Client: The target is an iron-sulfur cluster assembly accessory protein from Lentisphaerota.

Target sequence: MTITESARERLQVLLGRAASSSTGFRYRGHVGTCRGSTPLLYPAEKAGEGEKDVVCNGIQFFVPERFRELFDVVTLDFDDAPLFRRGLYLTWPHGTAACGCQCHD

Starting nanobody, numbered sequentially along the chain: QVQLVESGGGSVQAGGSLRLSCAASGSISSFFSVAWFRQAPGKGREGVAVIRNGKTYADAVKGRFTISQDNAKNTLYLQMNSLKPEDTAMYYCAADRDAVIPENPFDPNFFDYWGQGTQVTVSS

Predicted starting complex, target first:
Amino acid sequence: MTITESARERLQVLLGRAASSSTGFRYRGHVGTCRGSTPLLYPAEKAGEGEKDVVCNGIQFFVPERFRELFDVVTLDFDDAPLFRRGLYLTWPHGTAACGCQCHD
Amino acid sequence: QVQLVESGGGSVQAGGSLRLSCAASGSISSFFSVAWFRQAPGKGREGVAVIRNGKTYADAVKGRFTISQDNAKNTLYLQMNSLKPEDTAMYYCAADRDAVIPENPFDPNFFDYWGQGTQVTVSS
């Protein structure tokens, strides 16, 4: 996962709001439409069974094996624009996430 | 900029019903989470109900309150039945766009957008 600076800053804020035992985010894929996707993130203390510890741009992630391939190819960005604030969102490499996005699985 | 405006508050006797509405100035369907909170005098803000991937209710209101959403009208609702004096509080509409799901589904720190509140008073 590639993480933009704005997304990293947003994740640091959200982690600071979580329980003091939380060290990072569990990645559970995404929800959304063909225009974009919202990552499913769960503040967590440690990796669960079958999860891999991954650090991206100083942010700790816990990644279940079934999401590892997706996690490795997406970019996480943050949109704070007043009219169309999307929040945290995912983008894919060229041609991989169009209308065939993971929300259909 | 998104604005949330609550309405439908008022005074009612115990056992009565009220329906709260929360109008959003933007598309309410663009939020990942929408919720109702309440705050009684001298108490902290507490979660009442939330819609994320499903509906979750606080134990104190389960079976009496129903949260619902009408995307066409950009409105979140709270149907409150069998009201008790303990339900007296300022009720707030809240929303968030990030799919960050805290262990406590009612953690208010995970909601970026808040309405001004509507007062509900339940008399004996």

Consultant: All structures and binding outcomes here are predictions, with no experiments behind them.

Client: What would you expect the binder mutation V100W to do to binding strength?

Consultant: Weaken it greatly, by prediction. In the binder's CDR3 loop, V100 nestles among target L14, F25, L41 and P43. With tryptophan, no reliable bound arrangement emerges, which suggests that this hydrophobic pocket cannot take so large a ring. The starting design remains the current lead.

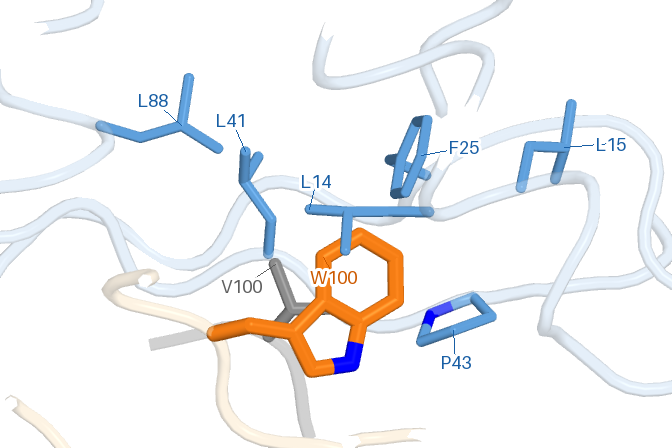
V100W is shown with the old side chain in gray, the new one in orange, and target residues including L14, F25, L41 and P43 in blue. Here and below, any dashes link polar atoms that lie close in one sampled model; the description keeps to bonds found in a majority of the models.

Client: Is the P102W mutant a stronger or a weaker binder than the current lead?

Consultant: A weaker one, as modelled. P102 in CDR3 only grazes target P43, yet the mutant has no convincing placement. Proline may help shape the loop, or tryptophan may simply not fit.

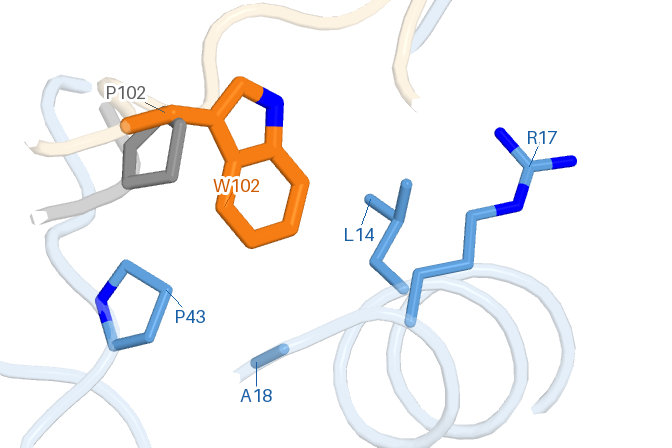
P102W is shown with target L14, R17, A18 and P43.

Client: How does binding shift, if at all, with Y113W?

Consultant: Predicted binding shifts upward, and this becomes the current lead. Y113 in CDR3 lies against target R85 and hydrogen-bonds to it. Tryptophan keeps only the packing, and a backbone hydrogen bond between binder Q1 and target P82 also disappears. The broader ring may cover the arginine well enough to outweigh those losses.

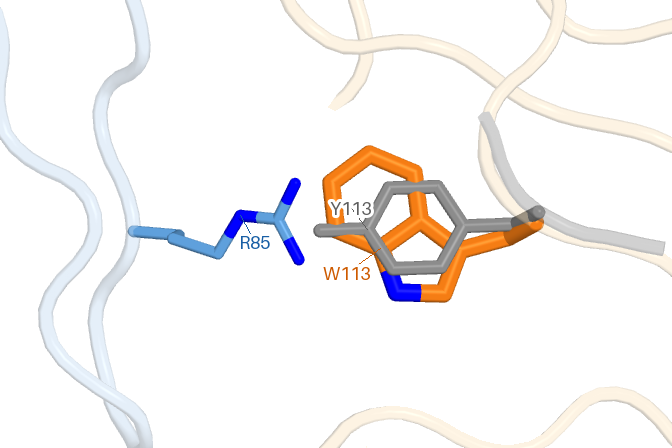
Y113W is shown beside target R85.

Client: Is the binder worse after I51L+R97L?

Consultant: No, it is predicted to bind better, and both mutations carry forward. Position 51 in CDR2 has no stable target contact before or after. R97 in CDR3 rests against target R85 and R86, with its positive charge close to that of R85. Leucine still touches R85, without the charge. Relief of repulsion is a plausible cause, though neither mutation is tested alone.

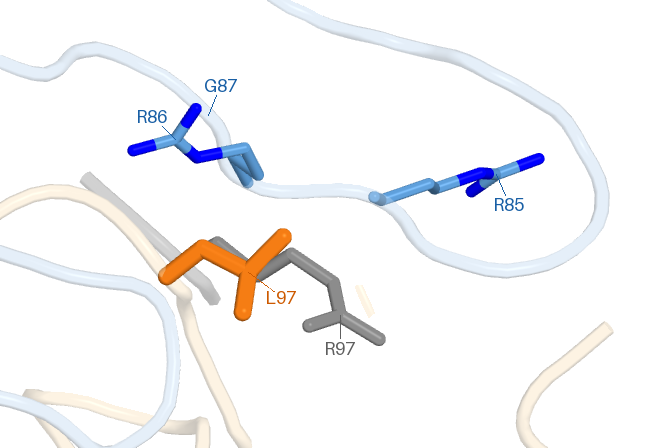
R97L is shown with target R85, R86 and G87.

Client: Does S30E+L97E+I101W lose or gain affinity relative to the current lead?

Consultant: It loses a great deal of predicted affinity, with no dependable complex to inspect. In the lead, S30 in CDR1 touches target R35 and binder L97 touches target R85. Binder I101 lies against target L40 and Y42 and pairs its backbone with target L41. Glutamates near arginines look attractive, so tryptophan crowding that pairing is one suspect, but any of the three could be responsible.

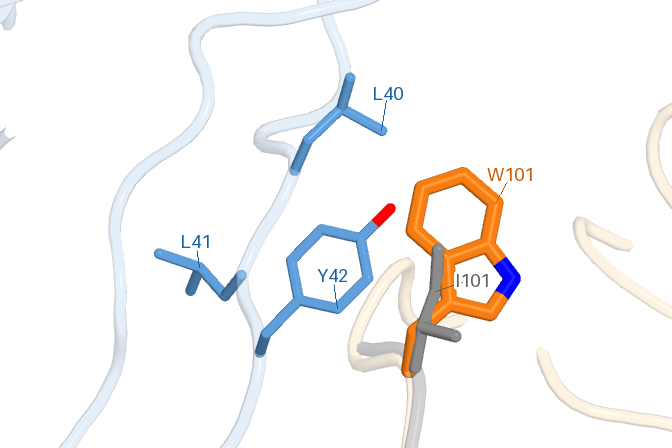
I101W is shown with target L40, L41 and Y42.

Client: Should I prioritize F32Y+N109Q when choosing which binders to make?

Consultant: No, deprioritize this mutant; computed binding falls sharply. F32 in CDR1 contacts target V31, while N109 in CDR3 leans on target R17 and hydrogen-bonds to it through the binder backbone. An added hydroxyl and an extra methylene are modest changes, yet the mutant cannot be placed reliably. The contacts do not explain why.

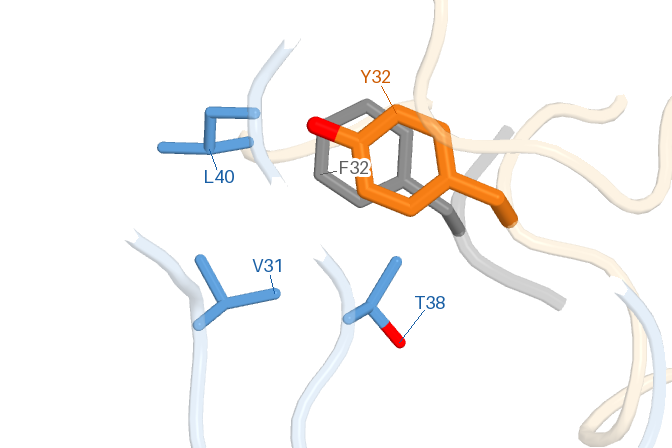
F32Y is shown with target V31, T38 and L40.

Client: What do you expect S27N+I101V+F110W to do to binding?

Consultant: Probably weaken it severely, and the prediction settles on no clear binding mode. S27 in CDR1 has no lasting target contact. In CDR3, I101 covers target L40 and Y42, and F110 sits against target R17 and A18 on a helix. Valine may leave a gap or tryptophan may crowd the helix, but their effects cannot be separated.

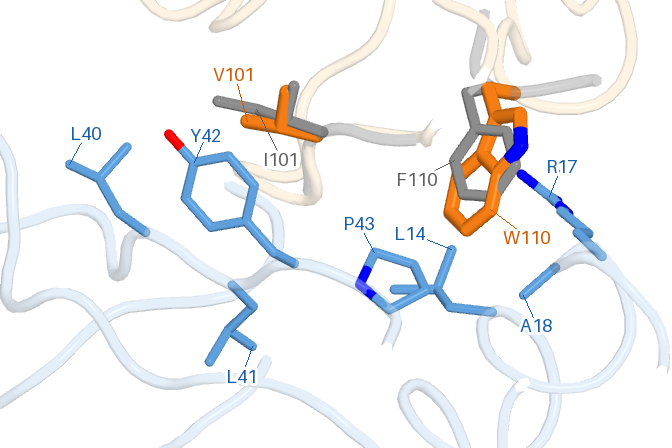
I101V+F110W is shown with target residues including R17, A18, L40 and Y42.

Client: Which describes D98N+D107G+D112Y better, stronger than the current lead or weaker?

Consultant: Much weaker in the predictions, with no trustworthy bound structure. All three aspartates are in CDR3. D98 forms a salt bridge with target R10 and a hydrogen bond to the backbone of target L88. D112 pairs with target R10 and R17, while D107 only brushes R17. Stripping negative charge from a loop that faces arginines is the likely problem.

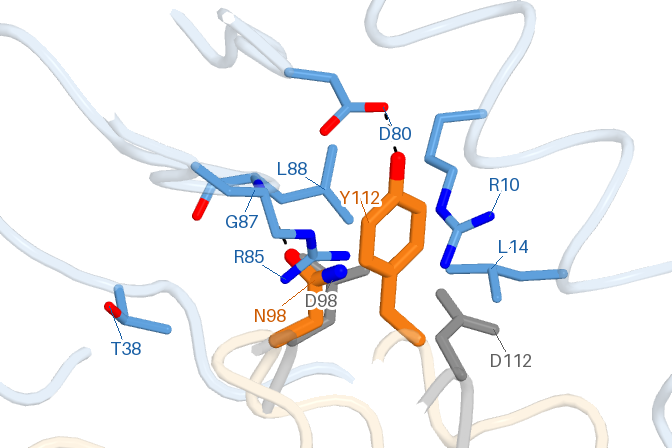
D98N+D112Y is shown with target residues including R10, R85 and L88.

Client: Which way does binding move with S29A+V100P+D107T?

Consultant: Steeply downward, as computed, and the bound arrangement becomes uncertain. S29 in CDR1 makes no consistent contact and binder D107 hardly reaches target R17, whereas binder V100 sits against target L41 and P43. Proline there could distort the stretch that pairs with the target's strand, although this mutant does not isolate it.

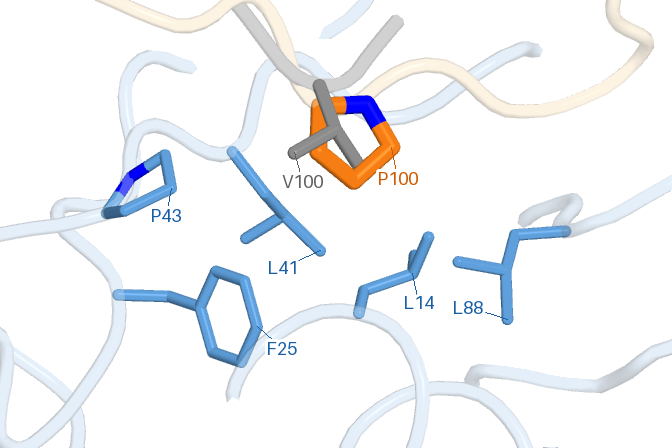
V100P is shown with target L14, F25, L41, P43 and L88.

Client: Does F32Y+D98N+N109R make a worse binder than the current lead?

Consultant: Yes, it is predicted to bind far worse. Binder residue 32 moves from target V31 to T38. Binder N98 hydrogen-bonds to target R10 and touches L14, but gives up the salt bridge and the contacts with target L88. Binder R109 keeps its hold on target R17 and adds a hydrogen bond to that backbone, while bringing like charges together.

Despite new contacts elsewhere, including a backbone bond from binder L97 to target L88, binder A99 and I101 both leave target L40. I suspect that the poorer charge match outweighs the additions.

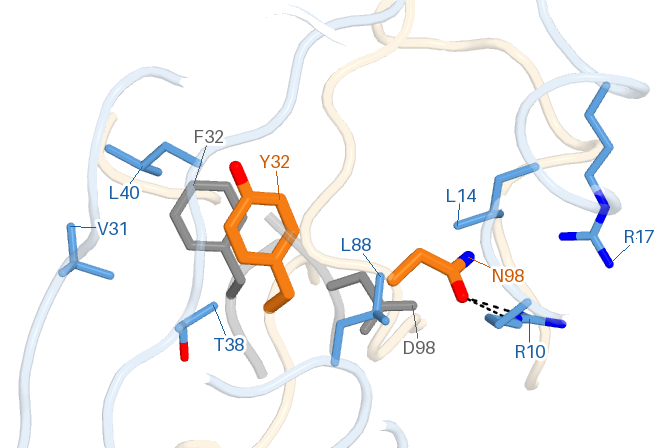
F32Y+D98N is shown with target residues including R10, L14, V31, T38 and L88.

Client: Does the reversal W113Y gain or lose affinity at this point?

Consultant: It loses heavily in predicted affinity, so tryptophan stays. Tyrosine restores the hydrogen bond to target R85 and still lies against it. Binder D98 and V100 pick up target L14, and binder F32 replaces I101 against target L40. These contacts do not explain so large a drop, but single swaps in both directions now favor the larger ring.

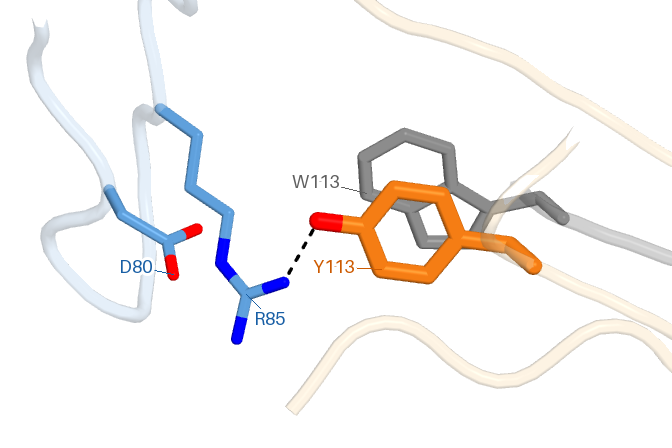
W113Y is shown with target D80 and R85.

Client: Should I put I101F+N109D+F110Y high on my list?

Consultant: No, modelled binding falls a long way. Binder F101 preserves the contacts with target L40, L41 and Y42. Binder Y110 stays against target R17 and A18 and adds hydrogen bonds to the backbone of target L14 and A18. However, binder D109 almost lets go of target R17, and binder V100 loses target L41. Those losses may matter more than the new bonds, and an acid placed near an arginine evidently need not form a salt bridge.

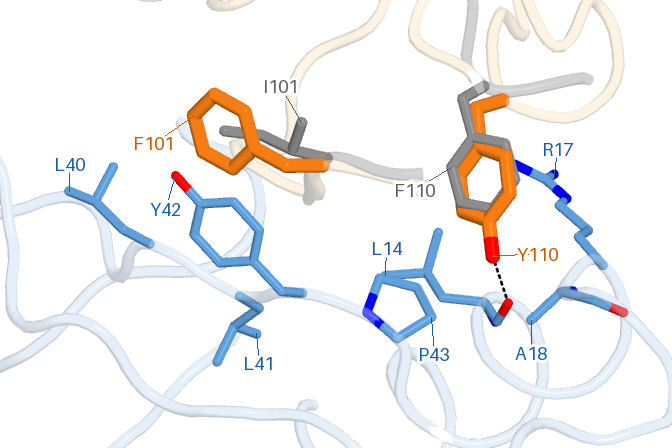
I101F+F110Y is shown with target residues including L14, R17, A18, L40 and Y42.

Client: What effect, if any, would you expect from S30M+D107N+D112E?

Consultant: I expect stronger binding, and all three join the current lead. Binder M30 touches target R35 as serine does. Binder N107 turns a glancing contact with target R17 into a hydrogen bond to its backbone. Binder E112 keeps the salt bridge to target R10 and exchanges R17 for R85, while binder V100 gains target F25. The new hydrogen bond or the longer acid may help, but the credit belongs to the set.

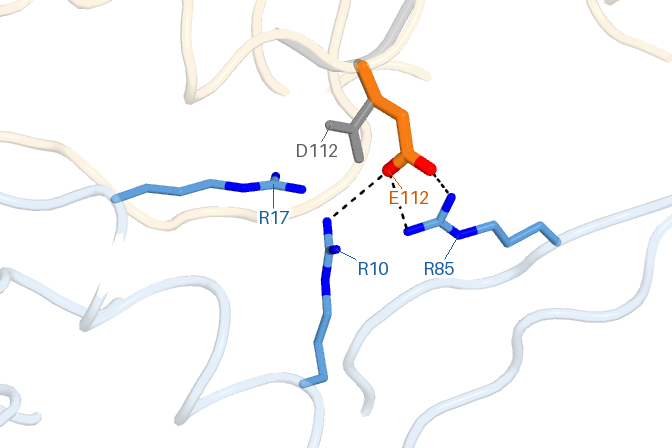
D112E is shown with target R10, R17 and R85.

Client: Is P102V stronger or weaker than that lead?

Consultant: Far weaker by prediction, with no credible placement on the target. Binder P102 still scarcely meets target P43. Since both a small and a large replacement fare badly, bulk alone is an unlikely explanation. Proline's restricted backbone probably holds CDR3 in a useful shape.

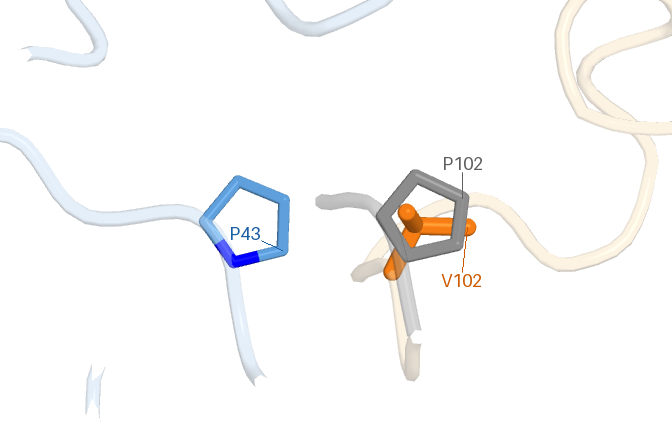
P102V is shown beside target P43.

Client: How does binding shift with L97R+F110Y+W113Y?

Consultant: Sharply downward in the predictions, leaving no well-defined complex. In the lead, binder L97 and W113 both rest on target R85, and binder F110 contacts target L14, R17, A18 and P43. The mutant restores a positive charge near R85, brings back the less favored tyrosine at 113, and adds a hydroxyl in a largely nonpolar spot. Each could contribute.

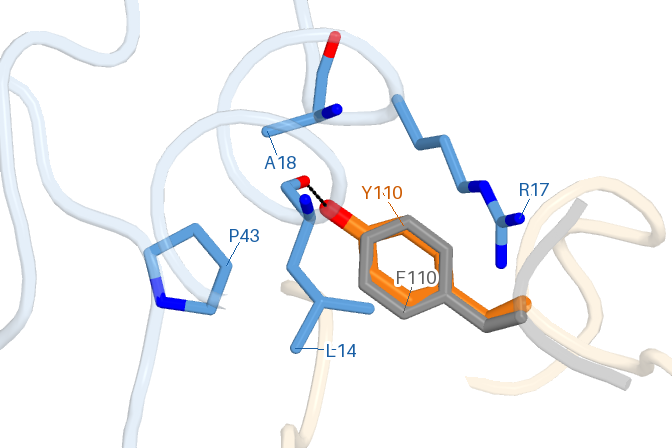
F110Y is shown with target L14, R17, A18 and P43.

Client: Is the binder worse after F32Y+L97I+N109Q?

Consultant: No, it is computed to bind better and becomes the current lead. Binder Y32 retains target V31, and binder Q109 retains the packing and hydrogen bond with target R17. Binder I97 reaches target G87 as well as R85. Elsewhere, binder V100 gains target L14, and binder E112 gains a salt bridge to target R17.

F32Y+N109Q fares badly on an earlier lead, so its effect seems to depend on context. Either L97I or the intervening S30M+D107N+D112E could make the difference.

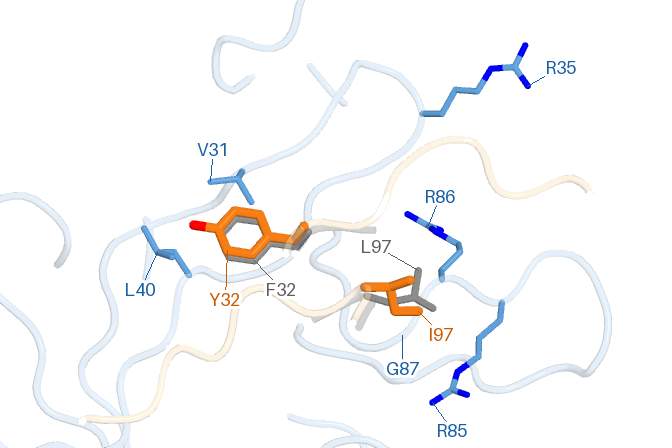
F32Y+L97I is shown with target residues including V31, R85 and G87.

Client: Which design is best overall?

Consultant: That last one, which is predicted to bind far better than the start, with a confidently modelled interface. It carries S30M+F32Y+I51L+R97I+D107N+N109Q+D112E+Y113W.

Final sequence: QVQLVESGGGSVQAGGSLRLSCAASGSISMFYSVAWFRQAPGKGREGVAVLRNGKTYADAVKGRFTISQDNAKNTLYLQMNSLKPEDTAMYYCAADIDAVIPENPFNPQFFEWWGQGTQVTVSS

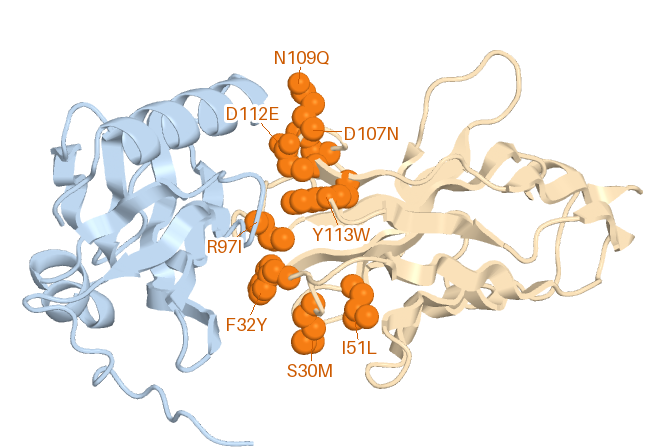
The whole final complex is shown with the target in pale blue, the binder in pale orange, and side chains that differ from the start as orange spheres.

Client: What does this target want from a binder?

Consultant: The predictions favor an interface carried by CDR3, with a hydrophobic center and well-placed acids beside it. Binder A99 and I101 pair their backbones with target L41. Between them, a compact valine at 100 fits against target L14, F25, L41 and P43, and phenylalanine at 110 covers the adjoining helix. Proline is preferred at 102 despite making little contact.

Toward the target's arginines, they favor acids at binder 98 and 112 for R10 and R17, with an aliphatic residue at 97 and tryptophan at 113 against R85. The best design also has neutral amides at 107 and 109 beside target R17, and an aromatic ring at 32 on target V31. Apart from tryptophan 113, these choices rest on combined mutations and are less certain individually.

The predictions argue against bulk at binder 100, replacing proline 102, and returning to tyrosine at 113. More tentatively, avoid proline at 100, positive charge at 97 or 109, and neutralizing 98 or 112. Keep binder I101 and F110 as well, since every combination that alters either is predicted to bind far worse.